Biochemist: The target is exo-alpha-sialidase from Planctomycetaceae bacterium, possibly one domain of it, and the binder is a nanobody. Residue numbers simply count along each chain as shown, not by an antibody scheme.
Target: MNGPSIAGHATQVAVAWFTRPESRDPQVRLARSQDAGEHFGQVVTIDQERPLGRPAVAVLSDGSAFVCWLRRAAGHSELCAARVVEEGRIATQWTLATVSAGRASGFPRVTADGLAAIVCWTNGNAPDSTVRAVRVSFAR
Starting nanobody: EVQLVESGGGQVETGGSLRLSCQASGSTFSSYLLAWFRQRPGKEREFVATIAAINNIITYGSSVKGRFTISRDNAKSTVYLQMNSLKPEDTAVYYCYASRVFPRSWGQGTQVTVSS

The predicted pose of the binder on its target:
């Protein structure tokens, strides 16, 4: 299931979602509100190079959004992340980890702790699955 | 984009060790997740090990955990794979891989052959 993800901090709200437009490549998108969800700003395209989706979002204490999602690679998936700052600018982006290609792998979740994002995901290797977590911190 | 060149492959007896190196050129190396994959005879390319740019997070495939060690040297733009306690089933072409969301790069591969 590729449902949207939503998070908030104070009056800042972020929604990330996966979309498969008819006749277009799949995309992961983000929109943010600065008024507690009453109005959302412009849509930011996070990934339009055939992501798998499964987005997760957190809002950091400075109002920036931290988005995770999956991309397919040969024999595995990649857990990607981006930090989106003021005016929809993607300030940084990474491949945080690889996950095995199993269908149960790579369900990321993220939460904020001040200016840090805590990301967890599953890695579904054959007989046993594991849960991994990482803390990504930003300096002020 | 980054260009990757592997070296260090060769023939070794069961129980032996090899160290693979992968030299990167082009883009900023330190921002990439780096990985080793392998393709065994008649099999699809499979994951071996990764080391992420963030916090140097390391992940291993289950068949190599405890025997292989991945490391990176950002100053030399190089990723390494130390392979210990080699088994015949480790025989494969080993590929270096780098990823930063959009650009993905593969090396040409280096052959590792483990004899009985």
């Amino acid at each position: 299931m590729n449902g949207p993800s939503i998070a908030g901090h104070a009056t800042q709200v972020a929604v990330a979602w996966f979309t498969r437009p008819e006749s277009r490549d799949p995309q992961v998108r983000l929109a943010r509100s600065q008024d507690a969800g009453e109005h959302f700003g412009q849509v930011v395209t996070i990934d339009q190079e055939r992501p798998l989706g499964r987005p997760a979002v957190a809002v950091l204490s400075d109002g920036s959004a931290f988005v995770c999602w999956l991309r397919r690679a040969a024999g595995h998936s990649e857990l990607c992340a981006a930090r989106v700052v003021e005016e929809g600018r993607i300030a940084t982006q990474w491949t945080l980890a690889t996950v095995s290609a199993g269908r149960a792998s790579g369900f990321p979740r993220v939460t904020a702790d001040g200016l840090a994002a805590i990301v967890c995901w599953t890695n579904g290797n054959a007989p046993d699955s594991t849960v991994r977590a990482v803390r990504v911190s930003f300096a002020r | 984009e980054v260009q990757l060149v592997e070296s260090g492959g060769g023939q070794v007896e069961t129980g032996g060790s090899l160290r693979l190196s992968c030299q990167a050129s082009g883009s900023t190396f330190s921002s990439y997740l780096l990985a080793w994959f392998r393709q065994r005879p008649g099999k699809e390319r499979e994951f071996v090990a990764t080391i992420a740019a963030i916090n140097n997070i390391i992940t291993y495939g289950s068949s190599v955990k405890g025997r292989f060690t991945i490391s990176r040297d950002n100053a030399k733009s190089t990723v390494y794979l130390q392979m210990n306690s080699l088994k015949p089933e480790d025989t494969a072409v080993y590929y270096c891989y780098a990823s930063r969301v959009f650009p993905r790069s593969w090396g040409q591969g280096t052959q590792v052959t483990v004899s009985s």
Both the structures and the verdicts on binding are computed by a structure prediction model, not measured. The first variant carries two mutations in CDR3, S99->N and R104->L. I'd welcome your opinion on whether they push the affinity of the binder up or down.

Structural biologist: Down, by a wide margin, according to the prediction. In the starting design, S99 hydrogen-bonds to the target's E78 and T95, while R104 forms a salt bridge with E78 and hydrogen-bonds to the backbone of R72. The variant gets no placement the model trusts, so its new contacts can't be read. Leucine has no charge to offer E78, which probably hurts, but the two mutations aren't separated. The starting design stays the running best.

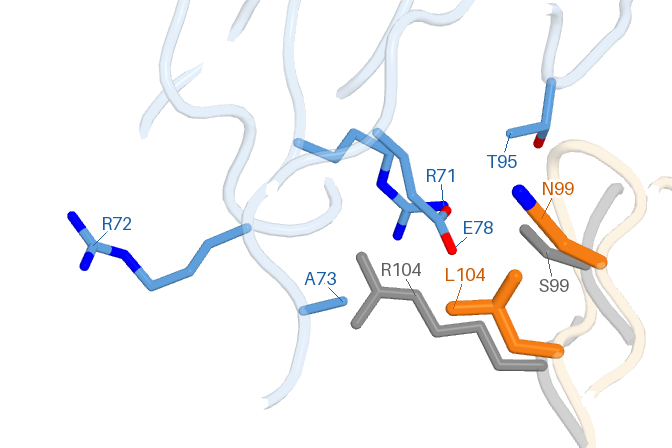
S99N and R104L laid onto the earlier design's pose, near target residues R71, R72, A73, E78 and T95; old side chains are gray, new ones orange and the target's residues blue. Dashes in these pictures mark polar contacts in a single prediction; the text goes by what most predictions agree on, which may be fewer bonds.

Biochemist: Now a single mutation in CDR2, N56->G. Is binding to the target worse or better with it?

Structural biologist: Worse, the model predicts, though the drop is not among the large ones. N56 has no lasting contact with the target, so no lost bond explains this. Glycine is the most flexible residue, and it may loosen the loop that carries its neighbors I54 and I57, both of which do touch the target. That is an inference, since the variant's pose isn't reliable. N56 stays.

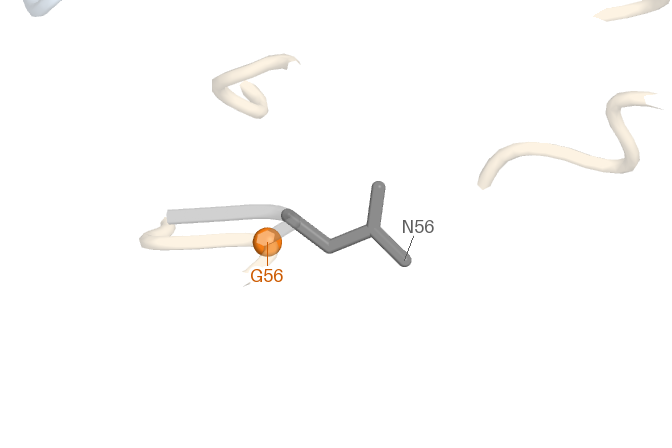
The N56G site, where no target residue is close enough to be drawn.

Biochemist: Back in CDR3, V101->T comes together with R104->K. Would you keep this variant or drop it?

Structural biologist: Drop it; predicted binding suffers badly. V101 sits among the target's W69, R71, C80, Q93 and W94, and its backbone hydrogen-bonds to R71 and T95. Threonine is about the same size but brings a polar hydroxyl into that largely nonpolar spot, a plausible cost. Lysine at least preserves the positive charge that R104 offers E78. Still, the pair was tested together and the pose is uncertain, so neither mutation can be blamed alone.

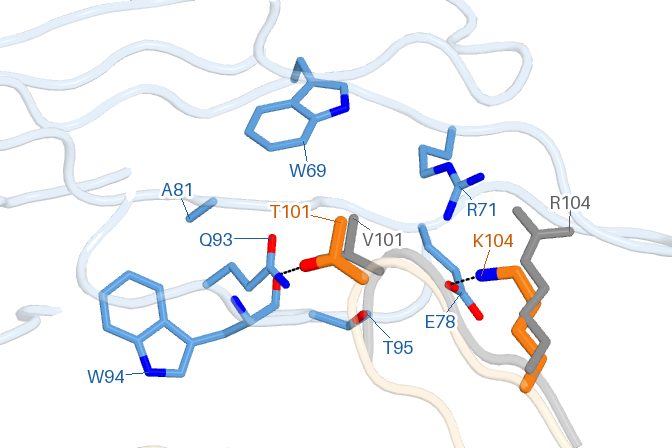
V101T and R104K, with target residues W69, R71, E78, A81, Q93, W94 and T95.

Biochemist: The next variant joins N55->G in CDR2 to F102->Y in CDR3. Does it still hold onto the target as well as before?

Structural biologist: Yes, and better, by the model's estimate. The contacts don't readily say why. N55 gives up a hydrogen bond to the backbone of the target's R135, and G55 only grazes R135 and V136. Y102 still rests against E49 but no longer against Q93. The one gain is elsewhere, where the binder's I57 now also touches L96. Credit can't be divided between the two mutations, but both carry forward in the new running best.

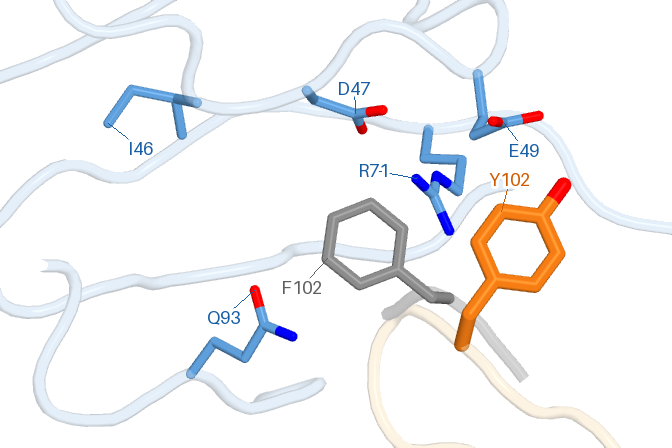
F102Y, with target residues I46, D47, E49, R71 and Q93.

Biochemist: On that new background, L33->M in CDR1 is paired with I57->V in CDR2. Is the interaction with the target likely to be reinforced?

Structural biologist: No, likely undermined, and severely. L33 lies against the target's T95 and A97, and I57 against L96, W121 and V134. Both replacements are still nonpolar, so polarity isn't the issue. Valine is smaller than isoleucine and may fill the space around I57 less well, but the variant has no dependable pose and the mutations came as a pair. Both original residues remain.

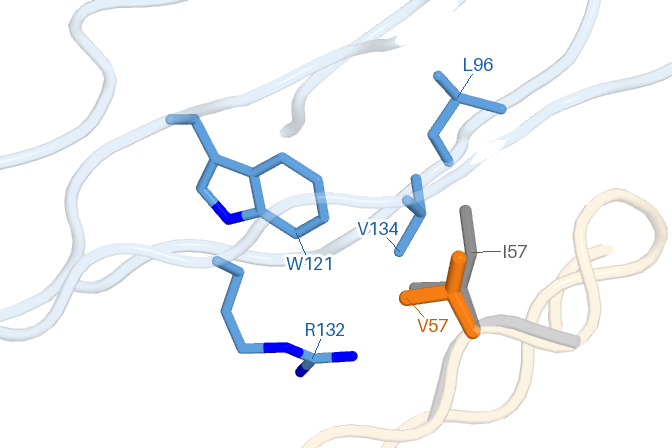
I57V laid onto the earlier design's pose, with target residues L96, W121, R132 and V134.

Biochemist: I54->M, also in CDR2, comes alone. What happens to binding in this variant?

Structural biologist: It likely goes down, and steeply. I54 nestles against the target's W94, L96 and V136, a thoroughly greasy patch. Methionine is greasy too, but longer, unbranched and more flexible, so it may settle less firmly there. The model can't place this variant with confidence, so that is only an inference. The fall itself belongs to this one mutation, and I54 is retained.

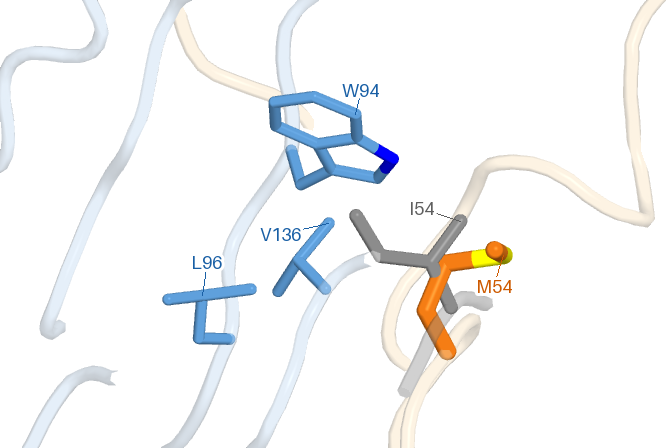
I54M, with target residues W94, L96 and V136.

Biochemist: Toward the end of CDR2, T59->Q is also made alone. I'd welcome your opinion on whether it pushes the affinity up or down.

Structural biologist: Up, and strongly, in the prediction. T59 hydrogen-bonds to the target's R132. Q59 instead hydrogen-bonds to the backbone of T98 and lies against A97. Glutamine's longer side chain, still able to hydrogen-bond, probably lets it do both. Nothing else was changed, so the gain is Q59's, and it joins the running best.

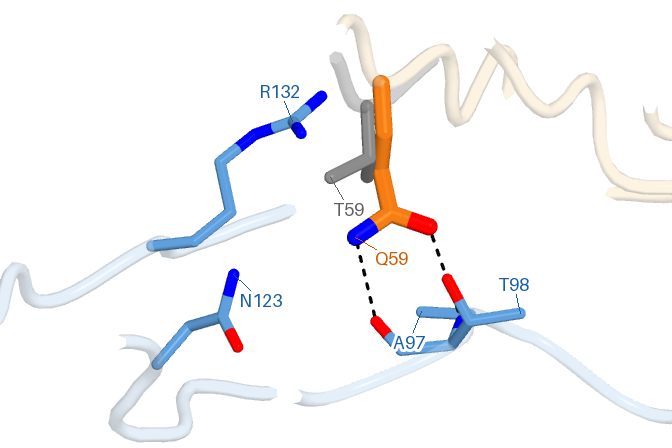
T59Q, with target residues A97, T98, N123 and R132.

Biochemist: The same position changes again, Q59->F, this time with S99->N in CDR3. Is binding to the target worse or better?

Structural biologist: Much worse, as modelled. Phenylalanine can't make the side-chain hydrogen bond that Q59 makes to the backbone of the target's T98, which may be part of the cost. S99, meanwhile, hydrogen-bonds to E78 and T95 in the running best. With no trustworthy pose, we can't tell what asparagine does there, or how the loss divides. Q59 and S99 stay.

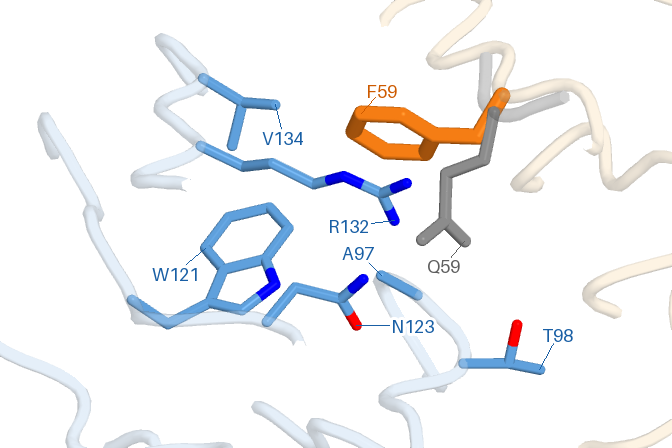
Q59F, with target residues A97, T98, W121, N123, R132 and V134.

Biochemist: Two neighbors in CDR2 change next, I58->R and Q59->I. Would you keep this variant or drop it?

Structural biologist: Drop it; binding is predicted to suffer heavily. I58 touches the target through its backbone, hydrogen-bonding to R132, and R58 keeps no steady contact. I59 leans on R132 but loses Q59's hydrogen bond to the backbone of T98, and the binder's I57 lets go of L96. Bringing a second positive charge close to R132 could well be unfavorable, though the mutations aren't isolated. Neither is carried forward.

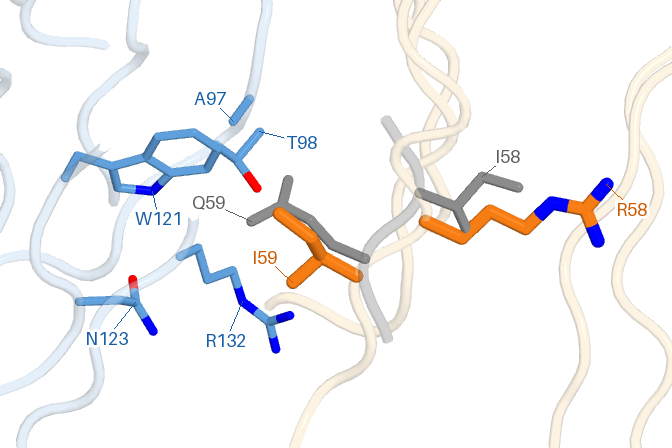
I58R and Q59I, with target residues A97, T98, W121, N123 and R132.

Biochemist: I57->Y in CDR2 is combined with Y97->L in CDR3. Does this variant still hold onto the target as well as before?

Structural biologist: No, it is expected to hold on far less well. I57 touches the target's L96 and V134, while Y97 covers H76 and hydrogen-bonds to E78. Leucine cannot make that hydrogen bond, and tyrosine is a good deal bulkier than the isoleucine it replaces. Either could hurt, but the pair can't be split, and the new pose is unreliable. I57 and Y97 are kept.

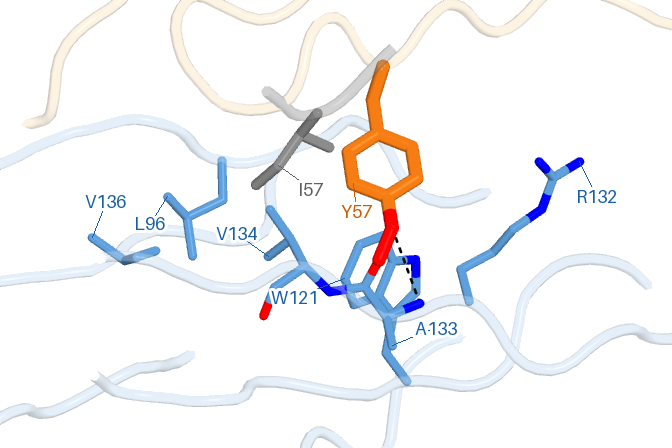
I57Y, with target residues L96, W121, R132, A133, V134 and V136.

Biochemist: Q59->T restores the starting residue in CDR2, and Y102->I comes with it in CDR3. Is the interaction with the target likely to be reinforced?

Structural biologist: No, likely undermined, by a large margin. T59 merely grazes the target's R132, so Q59's contacts with A97 and T98 are gone. I102 still touches E49 but not Q93. Elsewhere the binder's A52 and I57 both lose L96, and R104 loses A73. The threonine probably contributes, since the opposite swap, made alone, was a large predicted gain. What Y102->I adds is unknown. The running best is unchanged.

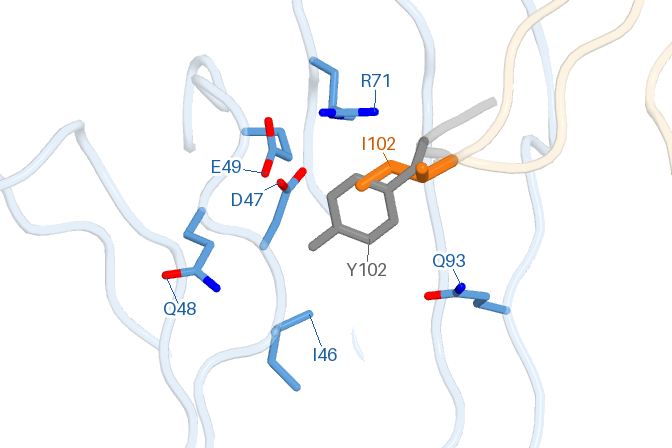
Y102I, with target residues I46, D47, Q48, E49, R71 and Q93.

Biochemist: I57->E puts a negative charge in the middle of CDR2, with no other mutation. What happens to binding?

Structural biologist: It likely goes down, and far. E57 does find a partner, forming a salt bridge with the target's R132 and touching W121. But I57's contacts with L96 and V134 vanish, and the binder's A52 and I54 also come away from L96. The likely reading is that one new salt bridge doesn't repay the lost nonpolar contact. I57 stays.

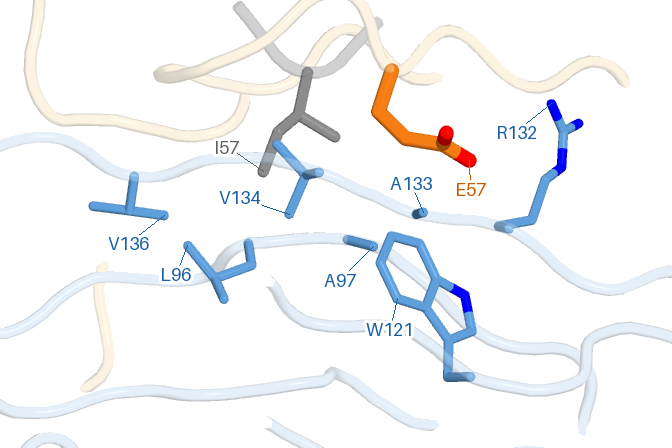
I57E, with target residues L96, A97, W121, R132, A133, V134 and V136.

Biochemist: I54->M returns, now on the improved background and together with R100->Q in CDR3. I'd welcome your opinion on whether the pair pushes the affinity up or down.

Structural biologist: Down, and sharply, in the model's view. The contacts don't explain it well. M54 touches the same W94, L96 and V136 of the target as I54 does, and Q100 even gains a hydrogen bond to the backbone of Q93. One loss is the backbone hydrogen bond from the binder's I58 to R132. I54->M alone also fell steeply, so it is a reasonable suspect, but R100->Q isn't cleared. Both are dropped.

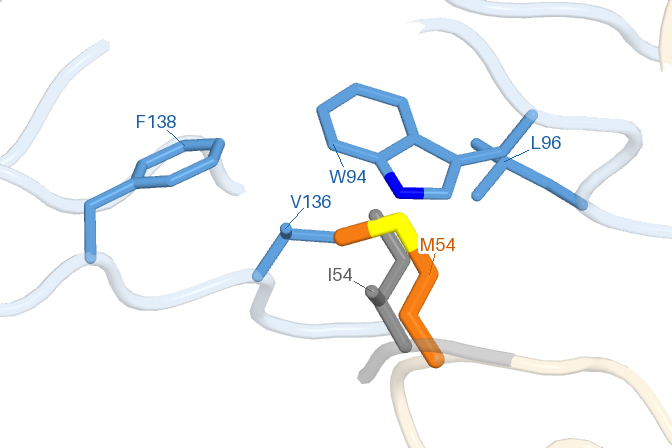
I54M, with target residues W94, L96, V136 and F138.

Biochemist: In CDR3, P103->N is paired with R104->K. Is binding to the target worse or better with them?

Structural biologist: Far better, the model predicts. K104 keeps the salt bridge with the target's E78 but gives up R104's hydrogen bond to the backbone of R72 and its contact with A73. Neither P103 nor N103 has a steady target contact. Nearby, the binder's Y102 now reaches D47 and Y97 rests on E78, though V101's backbone loses its hydrogen bond to R71. Losing proline's rigidity may let the loop resettle, but that is a guess, and the credit is shared. Both mutations join the running best.

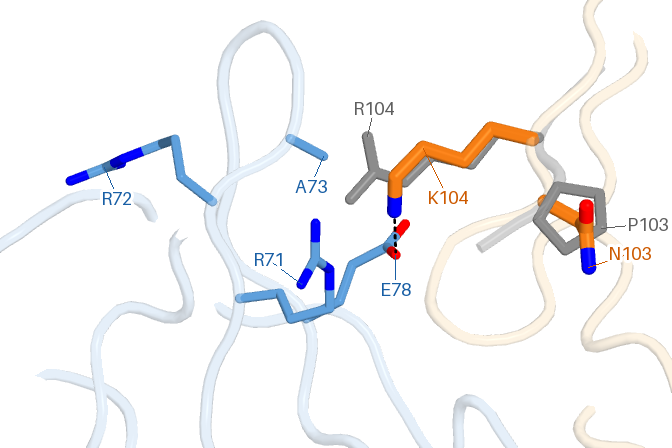
P103N and R104K, with target residues R71, R72, A73 and E78.

Biochemist: Two serines become leucines, S31->L in CDR1 and S99->L in CDR3. Would you keep this variant or drop it?

Structural biologist: Drop it; predicted binding suffers greatly. L99 still touches the target's E78 and T95 but can't hydrogen-bond to them as S99 does, a likely cost. L31 only skims T92 and W94. Around them, three binder residues lose ground: L33 leaves L96, F37 leaves H76 and T50 leaves T98. The mutations aren't separated, and both serines remain.

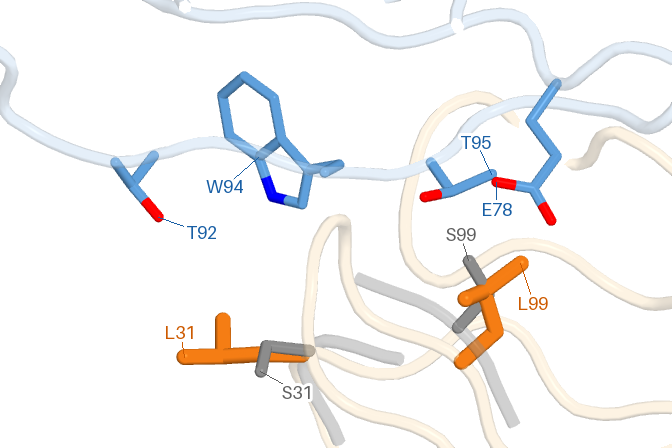
S31L and S99L, with target residues E78, T92, W94 and T95.

Biochemist: L33->E in CDR1 stands alone. Does this variant still hold onto the target as well as before?

Structural biologist: No, much less well, by prediction. L33 lies against the target's T95, L96 and A97. Glutamate would bring a negative charge where a nonpolar side chain sits, with no positive partner among those three. That is probably why it fails, although the model offers no firm pose to confirm it. L33 is retained.

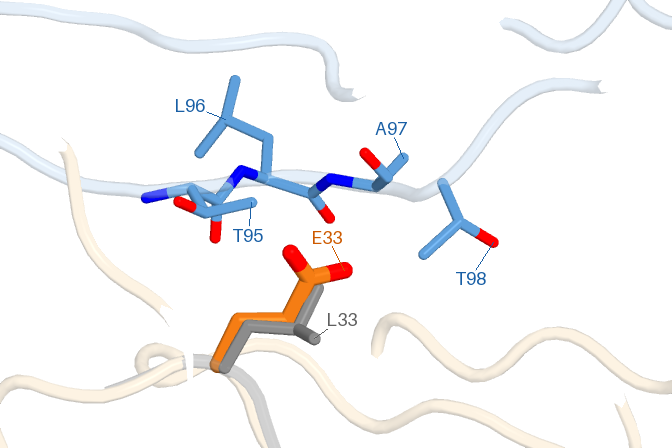
L33E laid onto the earlier design's pose, with target residues T95, L96, A97 and T98.

Biochemist: Q59->T appears again, now with V101->L in CDR3. Is the interaction with the target likely to be reinforced?

Structural biologist: No, likely undermined, and heavily. Q59 hydrogen-bonds to T98 of the target, and V101 fits against C80, Q93 and W94. Threonine is shorter than glutamine and probably can't make the same contacts. Leucine is larger than valine and may crowd its spot, but the pose is uncertain and the pair is unresolved. The running best stands.

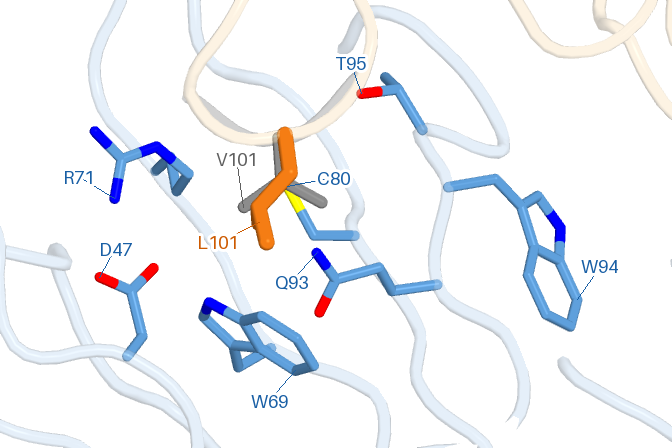
V101L, with target residues D47, W69, R71, C80, Q93, W94 and T95.

Biochemist: Which design comes out on top overall, then?

Structural biologist: The one carrying N55->G, T59->Q, F102->Y, P103->N and R104->K, predicted to bind far better than the start.
Final nanobody: EVQLVESGGGQVETGGSLRLSCQASGSTFSSYLLAWFRQRPGKEREFVATIAAIGNIIQYGSSVKGRFTISRDNAKSTVYLQMNSLKPEDTAVYYCYASRVYNKSWGQGTQVTVSS

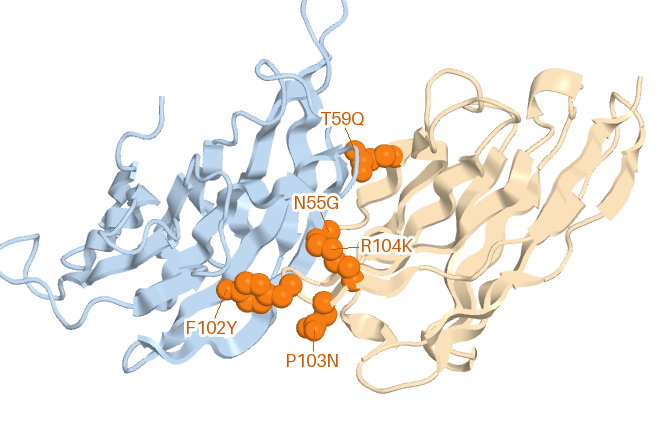
The whole final complex, with the target in pale blue, the binder in pale orange and the side chains that differ from the start as orange spheres.

Biochemist: So what does this target want from a binder?

Structural biologist: The predictions favor a nonpolar core, with L33, I54 and I57 lying against the target's strand residues W94 to A97 and against V134 and V136. Charge fares badly at 33 and 57, and even methionine fails at 54. V101 seems to want a compact nonpolar side chain, though its replacements always came with partners.

Around that core, they favor polar side chains that meet specific partners. Q59 is the clearest case, reaching A97 and T98 where threonine alone does less well. S99 and Y97 both hydrogen-bond to E78, and every variant that replaces either one falls, though never in isolation. Position 104 suits a positive charge facing E78; lysine works beside N103, while leucine appears only in a failed pair. Y102 belongs to the best design, but its own share is unproven.

The things to avoid are trading nonpolar contact for a lone salt bridge, as at 57, and assuming that a residue without contacts is free to change, as N56 shows.